# Mutations in a minibinder against an HTH hxlR-type domain-containing protein

Target, an HTH hxlR-type domain-containing protein: MLTQEELFGKCPYATAQRILSGKWAVVILHHLSEKKLRFNELQRLLPEITQATLTKQLRALEEYGVVNRTVYAQIPPKVEYDLSDIGKEFIEVLDSLKVWSDKYIAFCNSKDK

Starting binder: PFSYEDTPEIRAAFKRLARENGGKKAYMRMLFEEYPPDDYDILLMIARYIDLSKEEFERLFREHLASQ

Structure prediction before any mutation:
Amino acid sequence: MLTQEELFGKCPYATAQRILSGKWAVVILHHLSEKKLRFNELQRLLPEITQATLTKQLRALEEYGVVNRTVYAQIPPKVEYDLSDIGKEFIEVLDSLKVWSDKYIAFCNSKDK
Amino acid sequence: PFSYEDTPEIRAAFKRLARENGGKKAYMRMLFEEYPPDDYDILLMIARYIDLSKEEFERLFREHLASQ
């Protein structure tokens, strides 16, 4: 029997599930697909997220290699996040998720009738 | 770790930013909102350039974290 740790890198669905496991992971990737963002800009786009939670989720996405963090030497320093090359491949997944999610929302709205 | 060359010009630039943003403590609190907590070494480096003591920096940082 393989654990979830052992499936990572072997099963594509378990690998994706692990990478996207953070509560805000998909929404973070969505916002970064639109532009490079600073930490506080991301936080403002994610109402009620704490700094601790955002830090943890960005750290995980950076460790997986899906998000880049870049420090620019200016005064004061600028720190920006963007999608890595493999992270940009997720944009097609985001597009498909939107299509399915729109259908799901319509389904939910039709149940009220 | 990220750092600048320690020059009078860089010190003057940071001190000007602190003055323009309400003084050392007010500027430092503004920076705590702009950077993730993991950038502690960047934040502490800036505190040194604006002559905010490490003790005062740590107090302000703890207050910020407690307010989150």
């Amino acid at each position: 029997m393989l654990t979830q740790e052992e499936l990572f890198g072997k099963c594509p669905y378990a690998t994706a599930q692990r990478i996207l496991s953070g509560k805000w992971a998909v929404v973070i990737l969505h916002h970064l697909s639109e532009k490079k963002l600073r930490f506080n800009e991301l936080q403002r786009l994610l109402p009620e997220i704490t700094q601790a939670t955002l830090t943890k989720q960005l750290r995980a996405l950076e460790e997986y290699g899906v998000v880049n963090r870049t420090v620019y030497a200016q005064i004061p320093p600028k720190v920006e996040y963007d999608l890595s090359d493999i992270g940009k491949e997720f944009i097609e997944v985001l597009d498909s998720l939107k299509v399915w999610s729109d259908k799901y929302i319509a389904f939910c709205n039709s149940k009220d009738k | 770790p990220f750092s600048y060359e320690d020059t009078p010009e860089i010190r003057a630039a940071f001190k000007r930013l602190a003055r323009e943003n309400g003084g050392k403590k007010a500027y430092m609190r503004m920076l705590f909102e702009e950077y993730p907590p993991d950038d502690y070494d960047i934040l502490l480096m800036i505190a040194r350039y604006i002559d905010l003591s490490k003790e005062e920096f740590e107090r302000l940082f703890r207050e910020h974290l407690a307010s989150q």

All structures and outcomes described here are computed predictions, not experimental measurements.

## Y4T/Y35W

Binder loop residue Y4 lies against target A73, Q74, I75 and P77 and hydrogen-bonds to the Q74 backbone. Binder Y35, in another loop, contacts target P77 and V79 and hydrogen-bonds to the P77 backbone. With Y4T/Y35W, predicted binding is greatly reduced, and the starting design remains the incumbent. No reliable pose emerges, so the effects of shrinking one tyrosine and enlarging the other cannot be separated.

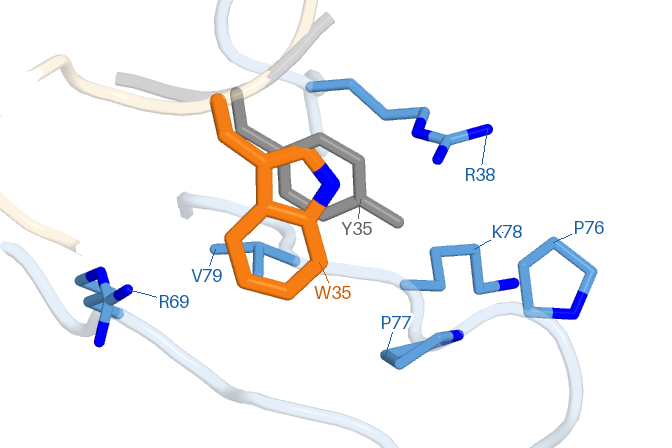
Y35W near target P77 and V79, with the old side chain gray, the new one orange and target residues blue. In every panel, a dashed line is a polar contact in that particular model; only those that persist from model to model count as bonds in the text.

## F14D/Y27F

F14, in binder helix 1, rests on target I75, P76 and P77, while Y27 in binder helix 2 only grazes P76. The F14D/Y27F variant scores far below the incumbent and is discarded. Its placement is uncertain, but a carboxylate facing nonpolar residues is a plausible liability.

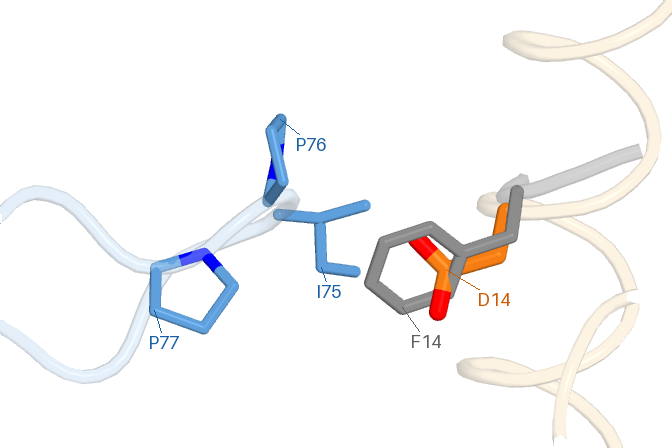
F14D beside target I75, P76 and P77.

## Y4L/Y27T

These mutations replace binder Y4, which spans target A73 to I75 and P77, and Y27, at the edge of target P76. Predicted binding is improved, and the variant becomes the incumbent. L4 touches only target A73, and T27 has no lasting contact. Binder M45 gains target P77, while binder L17 leaves target I75. The contacts do not explain the gain.

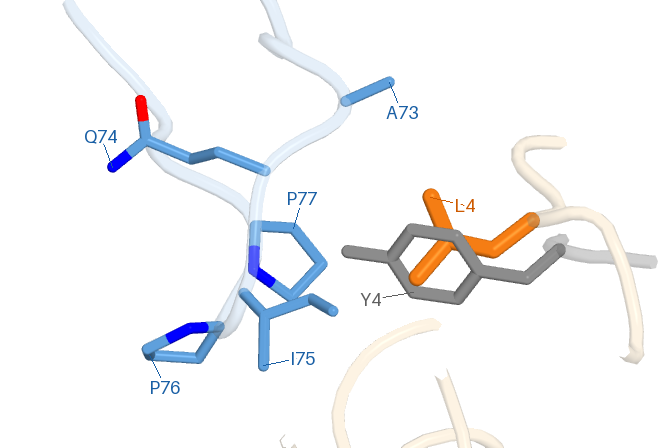
Y4L beside target A73, Q74, I75 and P77.

## I10K/Y35F

I10K puts a charge where binder helix 1 meets target I75, and Y35F removes the hydroxyl from the tyrosine bonded to target P77. The modelled interaction gets much weaker, so neither is kept. K10 hardly reaches I75, and F35 contacts target P77, K78 and V79 without the hydrogen bond. The binder F32 backbone also loses its bond to target Q51. Poorer nonpolar packing and the missing hydroxyl may both contribute.

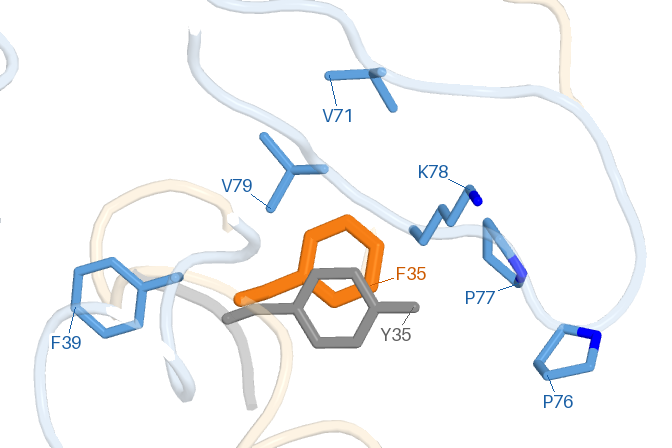
Y35F near target P77, K78 and V79.

## D38G

Binder loop residue D38 sits against target T55 and forms a salt bridge with target R59. Replacing it with glycine sharply reduces predicted binding, and the incumbent stands. G38 only brushes those partners, and binder P37 and Q68 lose target Q51. The missing charge pair is the likely cause, perhaps compounded by a more flexible loop.

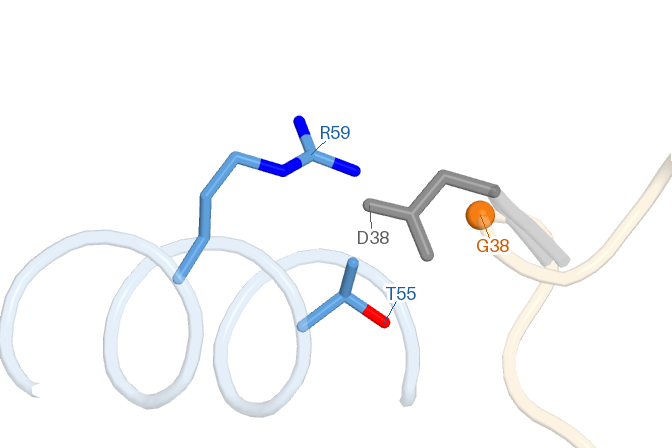
D38G with target T55 and R59.

## L4V/Y35G

L4V shortens the binder side chain touching target A73, and Y35G deletes the ring lying on target P77 and V79. This variant scores far below the incumbent and is dropped. No dependable pose is available, although removing so large a side chain at position 35 would be expected to leave a gap.

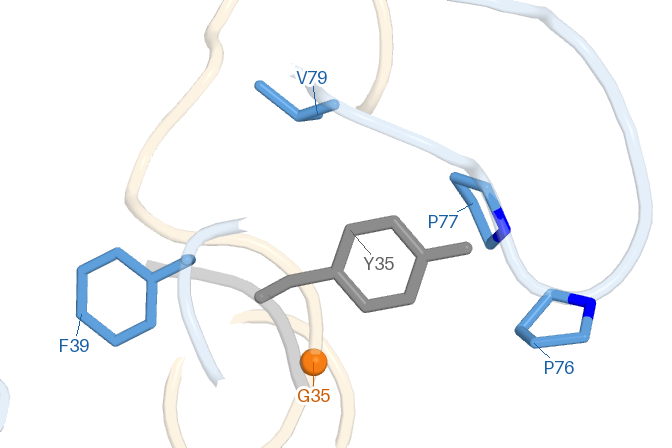
Y35G near target F39, P77 and V79.

## F2H/D39M

Binder F2 covers target V71, Y72, A73 and P77, and binder D39 forms a salt bridge with R69 on a target strand. F2H/D39M makes the modelled interaction far weaker and is rejected. H2 retains only V71, while M39 lies against target R69 and V79. Binder D38 picks up a salt bridge to R69, which apparently cannot offset the smaller, more polar ring, the missing acid, or both.

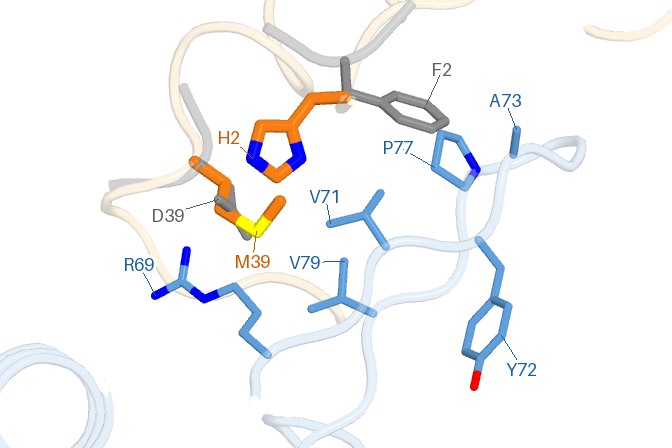
F2H/D39M with target R69, V71, A73, P77 and V79.

## L4Y/T7S

L4Y restores the original tyrosine where binder L4 touches only target A73, and T7S trims a binder loop residue with no persistent target contact. The variant scores above the incumbent and replaces it. Y4 again reaches target Q74, I75 and P77 as well as A73, and bonds to the Q74 backbone. This broader contact may explain the gain, but S7 could contribute, and the earlier variant that removed Y4 also brings an improvement.

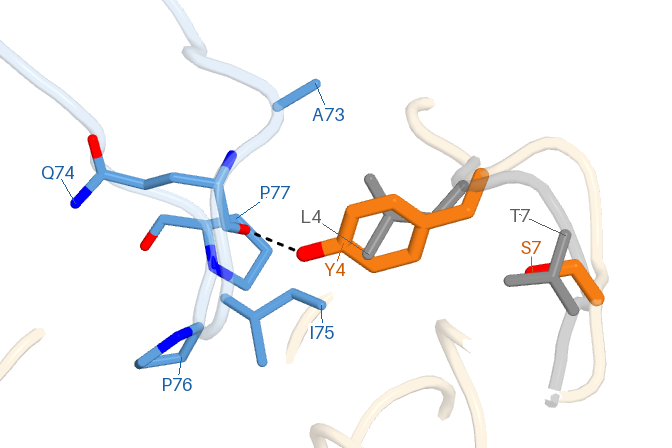
L4Y/T7S with target residues A73 to P77.

## D38A/H64M

This pair alters binder D38, which contacts target T55 and pairs with R59, and H64 in binder helix 4, which hydrogen-bonds to target Q51. Predicted binding is greatly reduced, leaving the incumbent in place. A38 keeps T55 but has no salt bridge, and M64 makes no stable target contact. Together with D38G, this suggests that the charge matters, although the lost histidine bond may add to the cost.

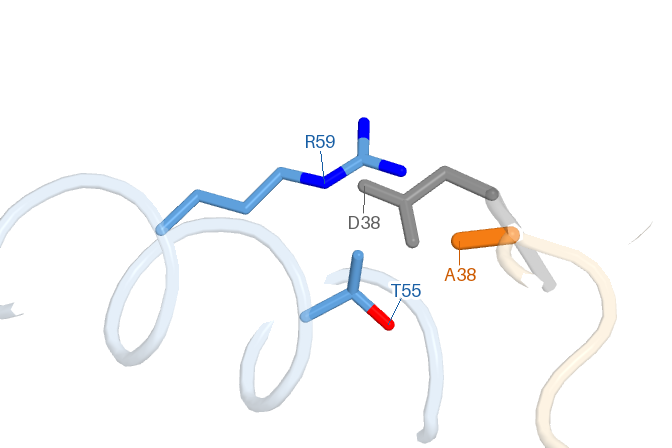
D38A with target T55 and R59.

## P36S

Binder loop residue P36 nestles against target F39 and T55. With serine here, the modelled interaction gets stronger, and P36S is carried forward. S36 keeps the F39 contact and hydrogen-bonds to T55, while binder I42 and M45 regain target V71 and P77, respectively. A small hydroxyl-bearing residue probably suits this spot by adding a polar bond without crowding, even though binder D39 gives up a salt bridge to target R59.

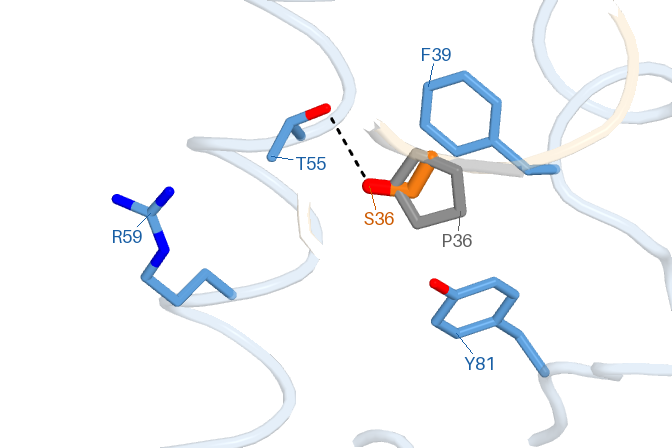
P36S beside target F39 and T55.

## Y35I

A branched aliphatic side chain replaces binder Y35, the partner of target P77 and V79. The variant scores below the incumbent and is set aside. I35 merely skims target F39 and P77, and the bond to the P77 backbone disappears, as does that between binder S36 and target T55. Isoleucine seems to lack both the reach and the hydrogen-bonding group needed here.

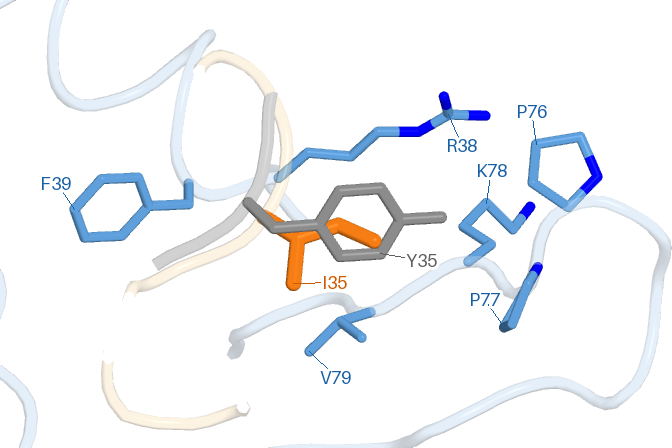
Y35I near target F39, P77 and V79.

## F14D

Binder F14, which contacts target I75 in the incumbent, now becomes aspartate with no accompanying mutation. Predicted binding is severely reduced, and phenylalanine stays. D14 has no sustained target contact, and binder F2 comes away from target V71, A73 and P77. Losing this nonpolar support appears to shift the binder, and could also account for the F14D/Y27F result.

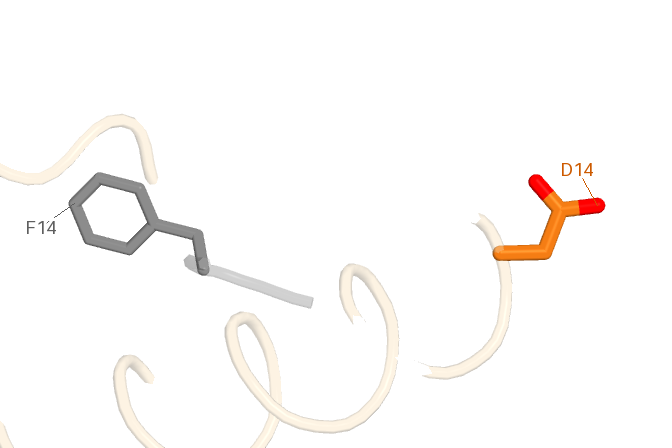
F14D, with the old binder overlaid on the new pose and no target residue near enough to draw.

## Y35D/S36D

Aspartates replace binder Y35, which lies on target P77 and V79, and binder S36, which touches target F39 and bonds to T55. The modelled interaction gets far weaker, and both are discarded. The binder cannot be placed reliably. Loss of the ring, or repulsion in a binder segment already carrying E34, D38 and D39, may be responsible.

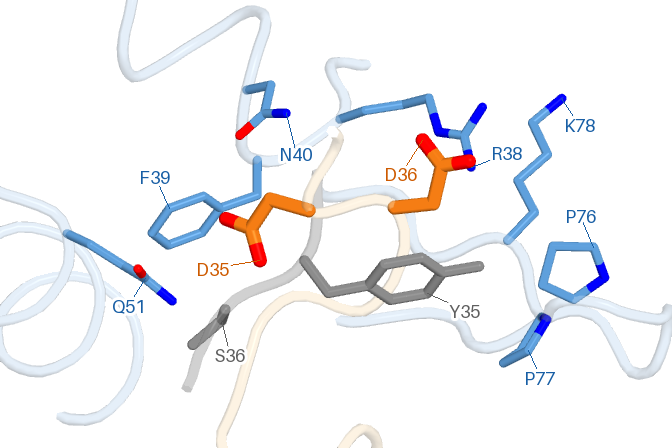
Y35D/S36D near target R38, F39, Q51 and P77.

## P1Q

The binder's N-terminal proline has no consistent contact with the target. With glutamine there, predicted binding is essentially unchanged, and the incumbent is retained. Q1 likewise finds no partner, as expected for a position outside the interface.

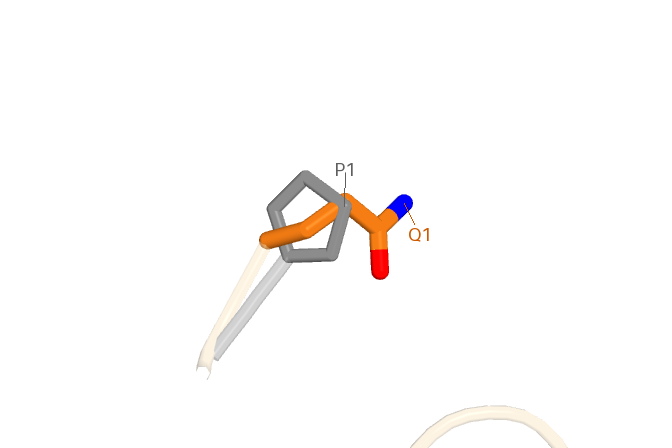
P1Q, with no target residue close enough to show.

## F2M/S36W

Binder F2 rests on target V71, A73 and P77, and binder S36 on target F39, with a hydrogen bond to T55. F2M/S36W scores far below the incumbent and is not adopted. M2 loses P77, while W36 contacts target T55, R59, R69 and Y81 and hydrogen-bonds to Y81. Meanwhile, binder Y4 leaves target I75 and P77, and binder F32 loses its bond to target Q51. The bulky indole may gain its contacts by displacing others, though F2M could share the blame.

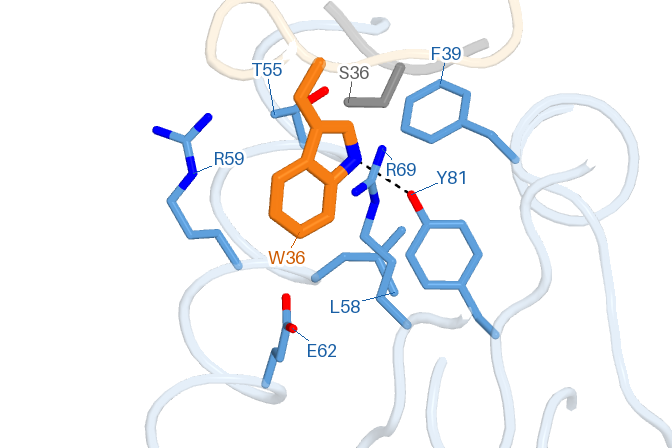
S36W among target F39, T55, R59, R69 and Y81.

## Y35M

Flexible methionine replaces binder Y35, which contacts target V79 and bonds to the P77 backbone. Predicted binding is reduced, so tyrosine is kept. M35 makes only glancing contact with target F39, Q51 and V79, and binder M45 loses target P77. As with isoleucine, hydrophobicity alone seems a poor substitute for the ring and hydroxyl.

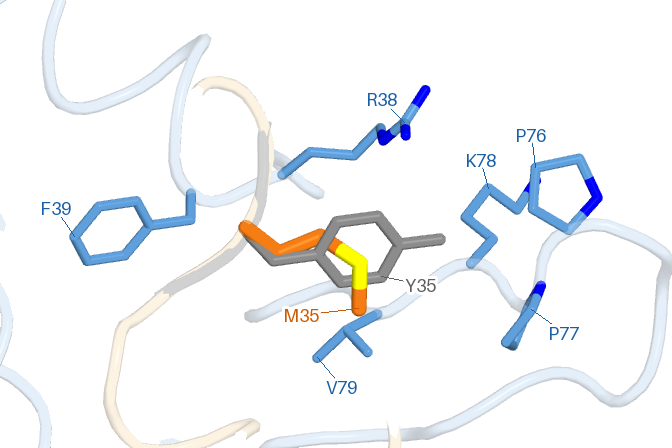
Y35M near target F39, P77 and V79.

## Final design: T7S/Y27T/P36S

The best design carries T7S/Y27T/P36S, scores far above the starting binder and has a confidently predicted interface.

Final binder: PFSYEDSPEIRAAFKRLARENGGKKATMRMLFEEYSPDDYDILLMIARYIDLSKEEFERLFREHLASQ

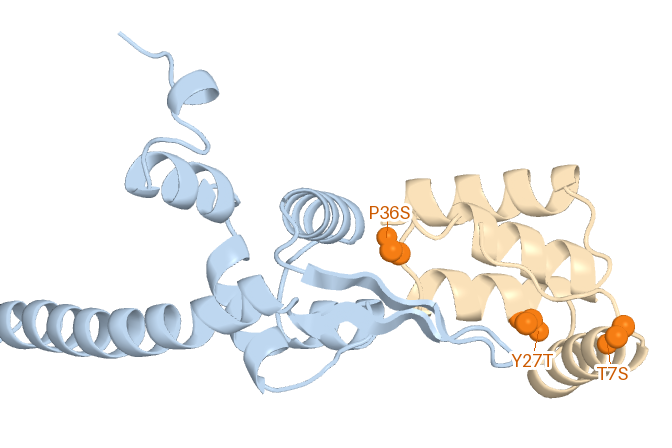
The final complex, with the target pale blue, the binder pale orange and side chains that differ from the start as orange spheres.

## What the predictions favor

The predictions favor nonpolar and aromatic coverage of the target segment from V71 to V79, especially I75 and P77. Single mutations support tyrosine at binder position 35, which combines packing with a hydrogen bond to the target backbone, and phenylalanine over an acid at 14. Binder F2, Y4 and I10 cover the same segment, although their evidence comes only from paired mutations, and leucine is tolerated at 4.

Beside this patch, the favored binder has a small hydrogen-bonding serine at 36 for target T55 and aspartate at 38 for target R59. Less directly, the results support binder D39 opposite target R69 and binder H64 opposite target Q51. Binder S7 and T27 make no lasting target contact, and their individual effects are unresolved.

The predictions argue against placing charges next to target I75, replacing binder Y35, removing the acids that face the target arginines and, more tentatively, adding bulk at binder position 36.